# Designing a nanobody against a DUF5318 domain-containing protein

The target is a DUF5318 domain-containing protein from Actinomycetes.

Target, numbered sequentially from its first residue: MWSQREVIDYALQRRSTLEALRRPGRQLARMEACDADPMLVRAAKHHGEQTKIKCPVCAKTDLVNLHYVFGEQLGQYSGRIKQTPELDKMAHEFGEFKVVVVEVCLECHWNHMILSYLLGDGVKRKPPRRQQTVEDIYG

Starting nanobody, numbered the same way: QVQLVESGGGLVQPGGSLRLSCAASRSLSFSYSMGWYRQAPGKERESVASHFIFGFKEYADSVKGRFTISRDNAKNTVYLQMNSLKPEDTAVYYCTTWSDFSEGDSWGQGTQVTVSS

Predicted structure:
């Protein structure tokens, strides 16, 4: 089990955004806050992790979380979405990478980053020995 | 399908600069990643720079501090600014797009960059 390091908690930014939406006559601001594009919504639907946290804007459904991973050491996995159970194994294999957690509402398309952190022990691993295969080209 | 057209390659002296452009044939969601790969003669194709969702970026160690990737969504274009070019940067540079849940990455045909005296 790995500790989270360099944690950025977006709760204050999230609250500020939500408070701005509560002002009378702010329908345009709501459209701008609930602006998850179709591909992000599709990613949340197919790769997201269900939560029990009700959408703070529409209150019609519970939010879904996406876990994006970034890091040069991740190679082909950098910029991809992973499930939470996969992250601990990846920390053992790759040593260190960033996780960005985004909440998405499948109903009204509210979306916001909620958390960013480094996962792993901070010790750089040697990359896997490279082989000249189609998978190594990744593309 | 998306078609990608690279431009901006050419011959340049060591220490010089080039700016590569990659135009997509249609508007792409900001959730698509775009990136640059290169392949030198006799070598494997390697990632050079990537522009991910939320504006996150990655660079190969060999180009950090010298290359900058950027994206202009209004023009459906990704750029690679290449500064302080070295002979080892000589390669065909390819633009590509991908998303985490979509099959079938798109690739351009490549543009030659030659760094030579």
């Amino acid at each position: 089990m790995w500790s989270q390091r360099e944690v950025i908690d977006y709760a204050l930014q999230r609250r500020s955004t939500l408070e701005a939406l509560r002002r009378p006559g702010r329908q345009l601001a709501r459209m701008e806050a609930c602006d998850a594009d179709p591909m992000l919504v599709r990613a949340a639907k197919h790769h997201g992790e269900q939560t029990k946290i009700k959408c703070p804007v529409c209150a019609k459904t519970d939010l879904v979380n996406l876990h994006y991973v970034f890091g040069e050491q991740l190679g082909q996995y950098s910029g991809r979405i992973k499930q939470t159970p996969e992250l601990d194994k990846m920390a053992h294999e790759f040593g260190e990478f960033k996780v960005v957690v985004v909440e998405v509402c499948l109903e009204c398309h509210w979306n916001h980053m909620i958390l960013s952190y480094l996962l792993g022990d901070g010790v750089k691993r040697k990359p896997p020995r490279r082989q000249q295969t189609v998978e190594d080209i990744y593309g | 399908q998306v078609q990608l057209v690279e431009s901006g390659g050419g011959l340049v002296q060591p220490g010089g600069s080039l700016r590569l452009s990659c135009a997509a044939s249609r508007s792409l969601s900001f959730s698509y990643s775009m990136g640059w790969y290169r392949q030198a003669p006799g070598k494997e194709r390697e990632s050079v720079a990537s522009h991910f969702i939320f504006g996150f970026k990655e660079y190969a160690d060999s180009v950090k501090g010298r290359f900058t990737i950027s994206r202009d969504n209004a023009k459906n274009t990704v750029y690679l600014q290449m500064n302080s070019l070295k002979p080892e940067d000589t390669a065909v540079y390819y633009c590509t797009t991908w998303s985490d849940f979509s099959e079938g990455d798109s690739w351009g045909q490549g543009t030659q960059v030659t760094v030579s005296s």

The structures and the binding outcomes described here are all computed; none has been measured in a laboratory.

## F101D

The first mutation replaces the phenylalanine at position 101, in the binder's CDR3 loop, with aspartate. In simulations of the complex, the F101D variant is predicted to bind about as favorably as the starting nanobody, which therefore remains the working design.

F101 lies against the target's M39, R42, A43 and H47, a mostly greasy surface with a positive charge at its edge. D101 gives up most of that contact but stays beside R42 and forms a salt bridge with it. The new charge pairing probably makes up for the lost hydrophobic contact.

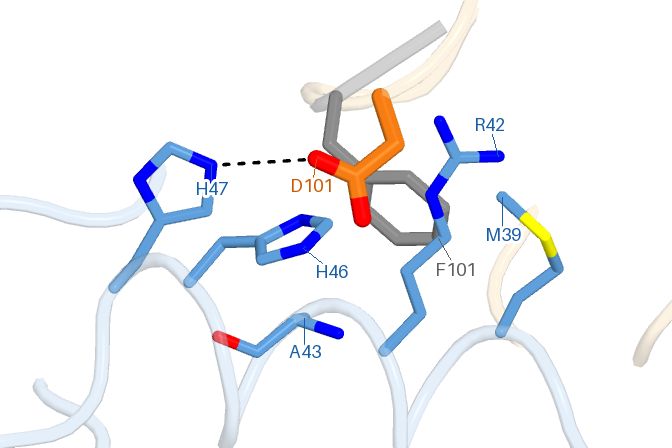
Close-up of F101D with target residues M39, R42, A43, H46 and H47; the old side chain is gray, the new one orange and the target's residues blue. In every panel, a dashed line is a polar contact in that particular model; the text counts only contacts that most of the models share.

## E58Q

Position 58 is in CDR2, and here its glutamate becomes glutamine. If E58Q is engineered into this binder, the target is predicted to find it an essentially unchanged partner. The working design stays as it is.

The E58 side chain hydrogen-bonds to the backbone of the target's G71 and E72 and to S78, and it also rests against G71. Q58 keeps everything except the bond to the E72 backbone. Glutamine is nearly the same size as glutamate and still forms hydrogen bonds, which likely explains why losing the negative charge costs so little.

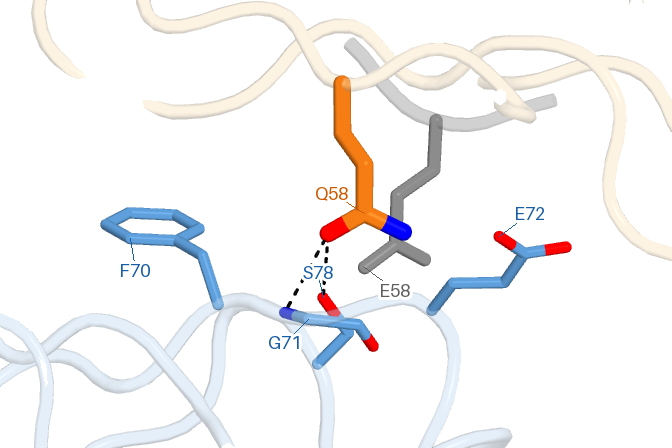
Close-up of E58Q with target residues F70, G71, E72 and S78.

## E103D

This mutation shortens an acidic CDR3 side chain by one carbon, from glutamate to aspartate. The binder is altered by E103D, and its predicted grip on the target is thereby tightened. The variant becomes the working design.

E103 has no steady contact with the target. D103 forms a salt bridge with the target's R42, and elsewhere the binder's S31 now rests against M39. Both side chains carry the same charge, so the difference presumably lies in length, with the shorter one better placed to meet R42.

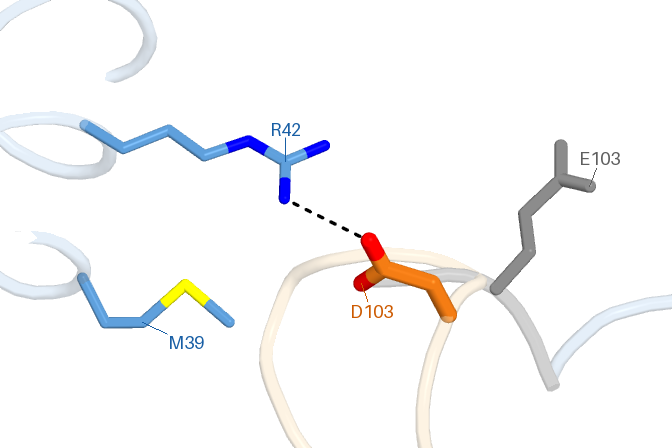
Close-up of E103D with target residues M39 and R42.

## D100S

At position 100, in CDR3, aspartate gives way to serine. The computed affinity of the D100S variant, set against the working design, comes out behind, so D100 is kept.

The D100 side chain hydrogen-bonds to the backbone of the target's I81 and sits against R80 and I81. S100 bonds to the backbone of G79 instead and touches Y68 and I81, while S31 loses its contact with M39. Serine is polar too, but it is smaller and uncharged, and it seems an inadequate stand-in for the aspartate that reaches the I81 backbone.

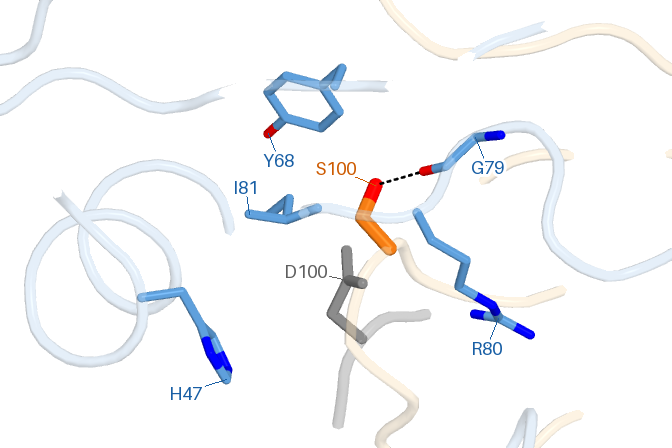
Close-up of D100S with target residues H47, Y68, G79, R80 and I81.

## D105Y

Position 105, near the end of CDR3, changes from aspartate to tyrosine. In simulations of the complex, the D105Y variant is predicted to bind less favorably than the working design and is not carried forward.

D105 touches the target's V134 and Y138 and hydrogen-bonds to Y138. Y105 loses both and has only a marginal brush with R80. Further away, S31 no longer meets M39, and the D103 salt bridge with R42 disappears. A plausible reason is bulk: the large aromatic ring may not fit where the small acid did.

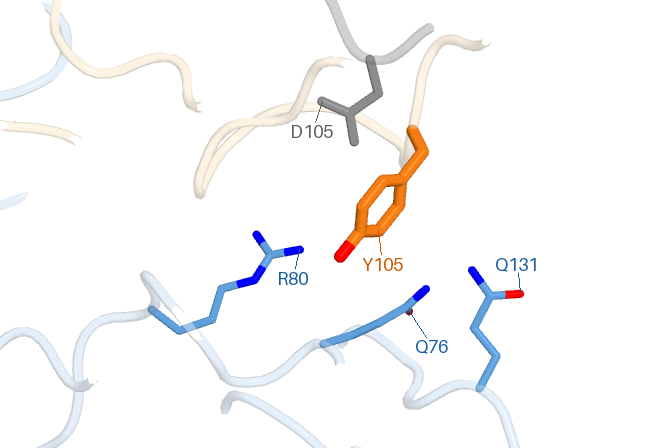
Close-up of D105Y, with the old binder laid onto the new pose and target residues Q76, R80 and Q131.

## D100M

Position 100 is changed again, this time to methionine, which is long, flexible and hydrophobic. If D100M is engineered into this binder, the target is expected to find it a looser partner. The working design keeps its aspartate.

M100 gains hydrophobic contact with the target's M39 and Y68 and still touches I81. Nearby, S99 reaches M39 and S102 hydrogen-bonds to R80. What goes missing is the side-chain hydrogen bond to the I81 backbone, which methionine cannot make. That loss probably outweighs the added greasy contact.

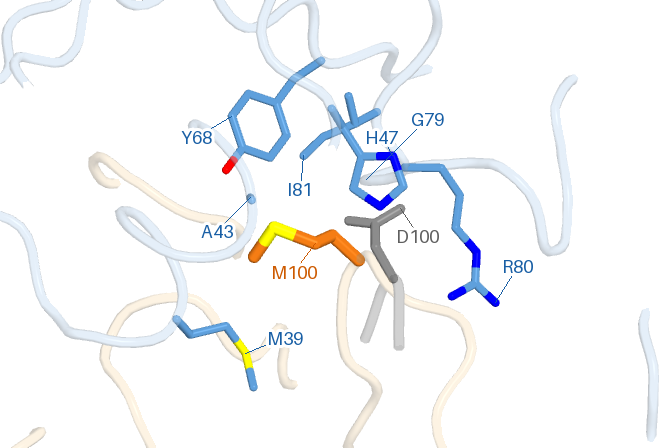
Close-up of D100M with target residues M39, A43, H47, Y68, G79, R80 and I81.

## I53W

In CDR2, the isoleucine at position 53 is replaced by tryptophan, the largest side chain available. The binder is altered by I53W, and its predicted grip on the target is thereby greatly loosened. The working design is unchanged.

I53 sits against the target's Y68. For W53 the prediction settles on no trustworthy arrangement of the complex, so there are no new contacts to interpret. Tryptophan's bulk may be more than this site can hold, but the contacts cannot confirm it.

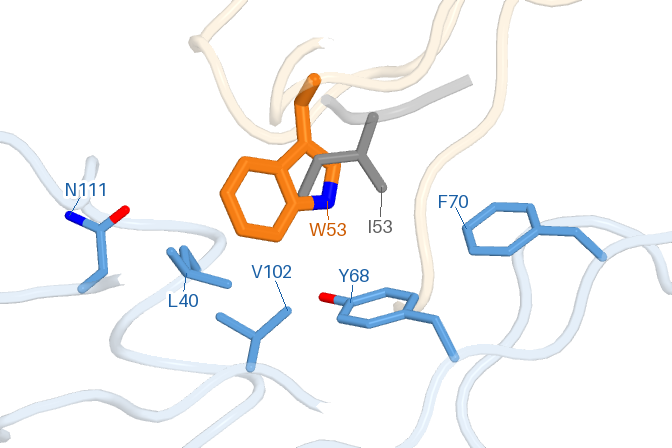
Close-up of I53W with target residues L40, Y68, F70, V102 and N111.

## F101I

Position 101 returns, now with its phenylalanine exchanged for isoleucine, which is hydrophobic but not aromatic. The computed affinity of the F101I variant, set against the working design, comes out far behind, and F101 stays.

In the working design F101 covers the target's M39, R42, A43, H46 and H47. I101 keeps only H47. The damage spreads through the loop: D100 loses R80 and its bond to the I81 backbone, and D103 loses its salt bridge with R42. Isoleucine has neither the broad ring of phenylalanine nor a charge to offer R42, which may be why it fares worse than aspartate did in the starting nanobody.

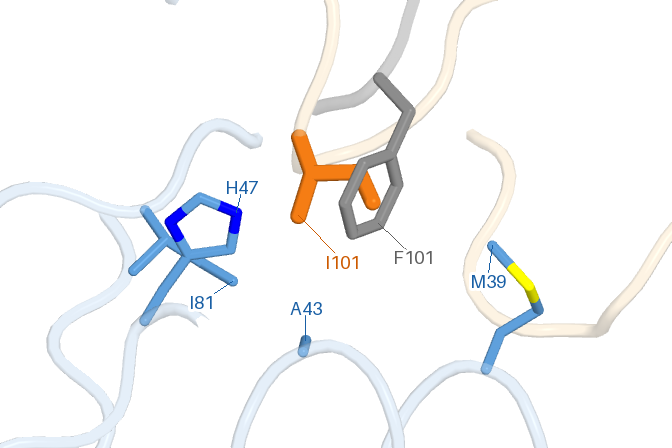
Close-up of F101I, with the old binder laid onto the new pose and target residues M39, A43, H47 and I81.

## S102T

This small mutation in CDR3 adds one methyl group, turning serine 102 into threonine. In simulations of the complex, the S102T variant is expected to bind less favorably than the working design, which is retained.

Neither S102 nor T102 has a steady contact with the target. The changes appear at other binder residues, where S31 leaves M39 and D103 loses its salt bridge with R42. The extra methyl may disturb the loop around it, but the contacts at position 102 itself do not explain the result.

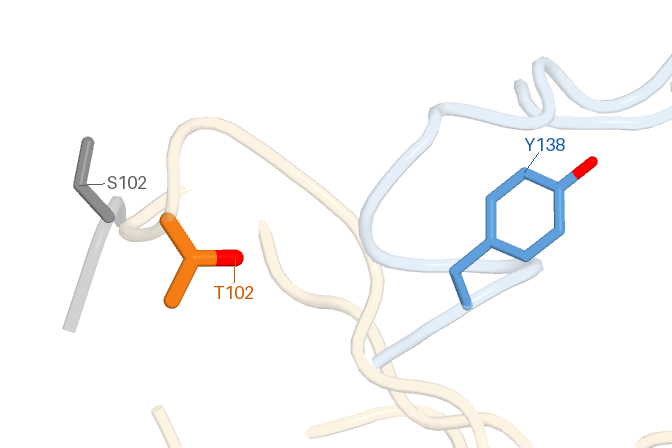
Close-up of S102T with target residue Y138.

## F52L

Position 52, in CDR2, goes from phenylalanine to the smaller, non-aromatic leucine. If F52L is engineered into this binder, the target is predicted to find it a far tighter partner. The variant becomes the working design.

F52 lies against the target's F70, S78 and G79; L52 keeps F70 and S78 but leaves G79. Other parts of the binder shift too. F30 now meets L40, Y37 meets Q76 and T96 hydrogen-bonds to Q76, while S31 and Y32 lose M39 and D103 loses R42. The smaller side chain possibly lets the binder settle more favorably as a whole, since the contact at position 52 itself shrinks.

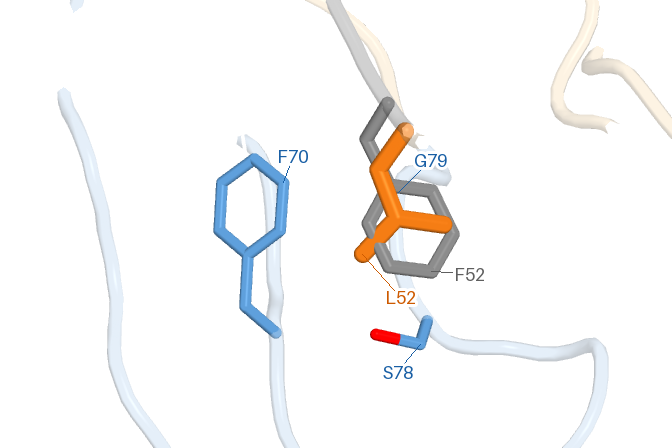
Close-up of F52L with target residues F70, S78 and G79.

## F56D

Another CDR2 phenylalanine, F56, is replaced by aspartate. The binder is altered by F56D, and its predicted grip on the target is thereby loosened. F56 remains in the working design.

F56 sits among the target's F70, V100 and M113, a hydrophobic patch. D56 keeps only F70 from that group and adds a salt bridge with K98. There are gains elsewhere, with Y32 meeting M39, F54 meeting F70 and E58 meeting E72, but F30 loses L40. One salt bridge probably cannot repay the cost of placing a charge where greasy contact is wanted.

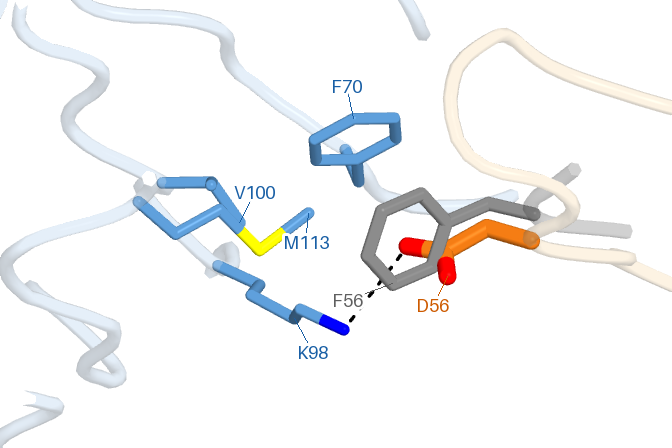
Close-up of F56D with target residues F70, K98, V100 and M113.

## F30Y

In CDR1, phenylalanine 30 gains a hydroxyl group and becomes tyrosine. The computed affinity of the F30Y variant, set against the working design, comes out about even, so the design is left as it was.

F30 rests against the target's D37 and L40. Y30 keeps only a faint touch on D37. In exchange, Y32 reaches M39 and the Y37 side chain hydrogen-bonds to the backbone of Q76. These gains may offset the local loss, which would suggest that the contacts of F30 are not critical.

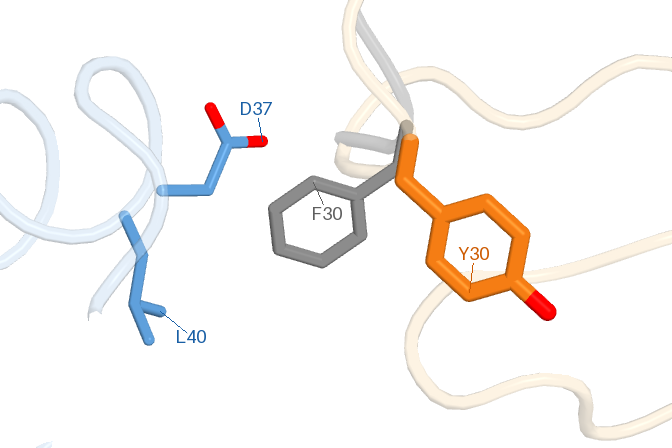
Close-up of F30Y with target residues D37 and L40.

## I53P

Position 53 in CDR2 is revisited, with isoleucine now replaced by proline. In simulations of the complex, the I53P variant is predicted to bind more favorably than the working design and takes its place.

I53 touches the target's Y68 and F70; P53 touches Y68 and G79. The backbone of D100 gains a hydrogen bond to H47, while F30 loses D37 and L40. With gains and losses so mixed, the contacts give no clear explanation. Proline is compact and stiffens the chain, so it may help hold the loop in a suitable shape.

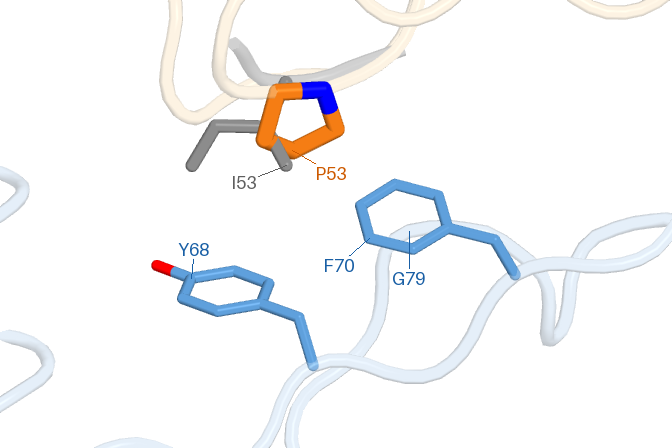
Close-up of I53P with target residues Y68, F70 and G79.

## D100W

Tryptophan now takes the place of the CDR3 aspartate at position 100. If D100W is engineered into this binder, the target is expected to find it a much looser partner. D100 is kept.

In the working design, the D100 side chain bonds to the I81 backbone, its own backbone bonds to H47, and the residue sits against R80 and I81. W100 covers R42, A43, H47 and I81 but makes neither hydrogen bond. D105 gains a bond to Q76, while S29 loses D37, F54 loses L40 and F101 loses A43. The large ring appears to win surface for itself at its neighbors' expense.

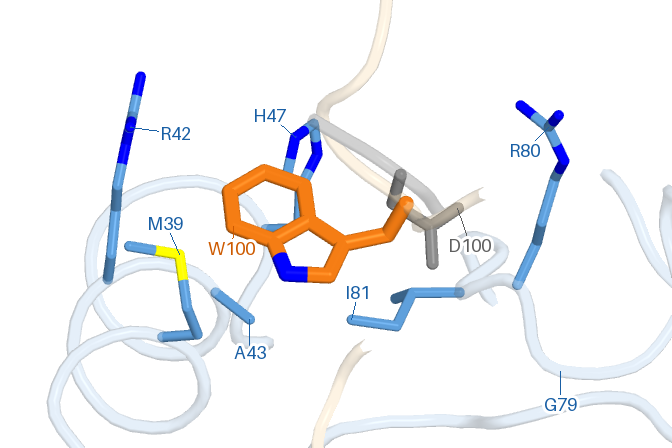
Close-up of D100W with target residues M39, R42, A43, H47, G79, R80 and I81.

## D100V

The same position is tried with valine, which is small and hydrophobic. The binder is altered by D100V, and its predicted grip on the target is thereby loosened. The working design does not change.

V100 touches M39, Y68 and I81, and its backbone hydrogen-bonds to the backbone of I81. K64 gains a salt bridge with E72, and F101 gains H47. Against that, S29 loses M39, F54 loses L40 and the S99 backbone loses its bond to R80. Valine's side chain cannot form the hydrogen bond that aspartate's does, and the backbone bond to I81 does not seem to compensate.

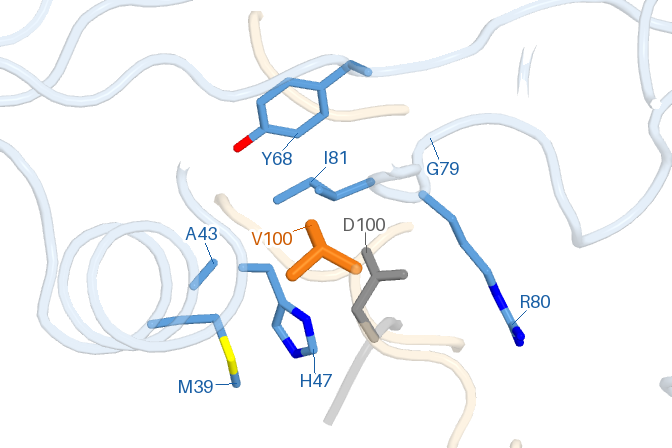
Close-up of D100V with target residues M39, A43, H47, Y68, G79, R80 and I81.

## D105S

Position 105 in CDR3 changes from aspartate to serine. The computed affinity of the D105S variant, set against the working design, comes out about even, and D105 stays.

D105 now forms a salt bridge with the target's R80. S105 gives that up and hydrogen-bonds to Q76 and D136. F30 regains D37 and L40, while S29 loses its bond to D37, F54 loses L40 and the D100 backbone loses H47. Serine is small and polar, and its new hydrogen bonds plausibly stand in for the lost charge pairing.

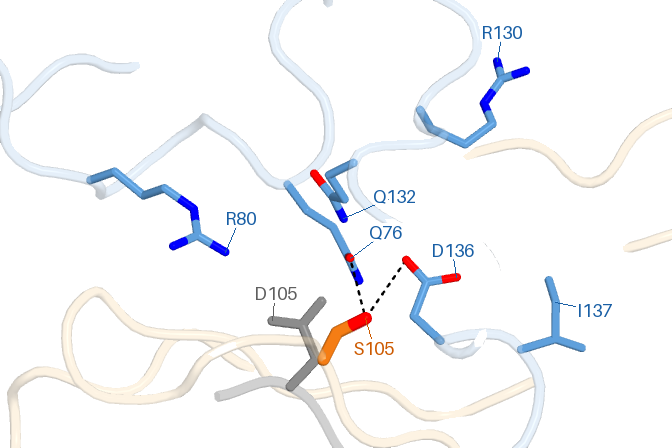
Close-up of D105S with target residues Q76, R80, R130, Q132, D136 and I137.

## The final design

The best design carries F52L, I53P and E103D, and it is predicted to bind far better than the starting nanobody.

Final nanobody: QVQLVESGGGLVQPGGSLRLSCAASRSLSFSYSMGWYRQAPGKERESVASHLPFGFKEYADSVKGRFTISRDNAKNTVYLQMNSLKPEDTAVYYCTTWSDFSDGDSWGQGTQVTVSS

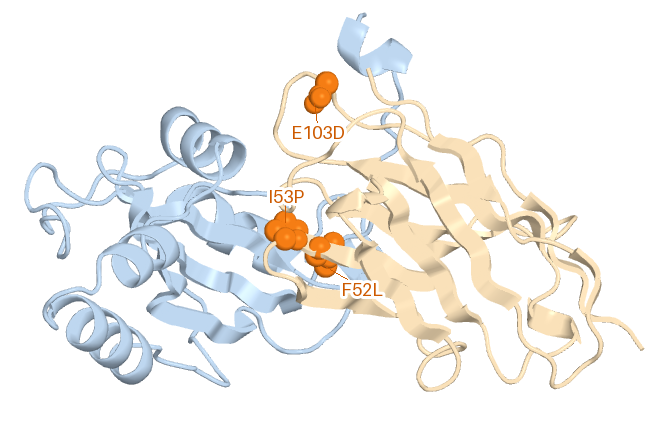
The whole final complex, with the target pale blue, the binder pale orange and the side chains that differ from the start shown as orange spheres.

## What this target wants from a binder

The predictions favor a CDR2 loop that fits snugly against the target's hydrophobic strands. Position 52 favors leucine over phenylalanine, and position 53 favors compact proline over isoleucine, with tryptophan to be avoided. Position 56 should stay phenylalanine, facing F70, V100 and M113; aspartate there is predicted to weaken binding despite its salt bridge with K98. Position 58 needs a side chain that hydrogen-bonds to the G71 backbone and S78, and glutamate and glutamine are predicted to serve about equally.

In CDR3, position 100 is the most consistent lesson. Aspartate, whose side chain bonds to the I81 backbone, is predicted to beat serine, methionine, valine and tryptophan, so extra hydrophobic contact is no substitute. Position 101 suits phenylalanine, set against M39, R42 and A43. Aspartate matched it in the starting nanobody, but isoleucine is best avoided.

Position 103 favors aspartate over glutamate, though the reason is less certain than it first appears, because the salt bridge with R42 is absent from the final complex. Position 105 accepts aspartate or serine but not bulky tyrosine, and position 102 favors serine over threonine. In CDR1, position 30 tolerates phenylalanine or tyrosine.

Other residues also touch the target in the final model, including F54 against L40, Y68, V102 and M113, and W98 against Q76 and R80. They were never varied, so their importance remains an open question.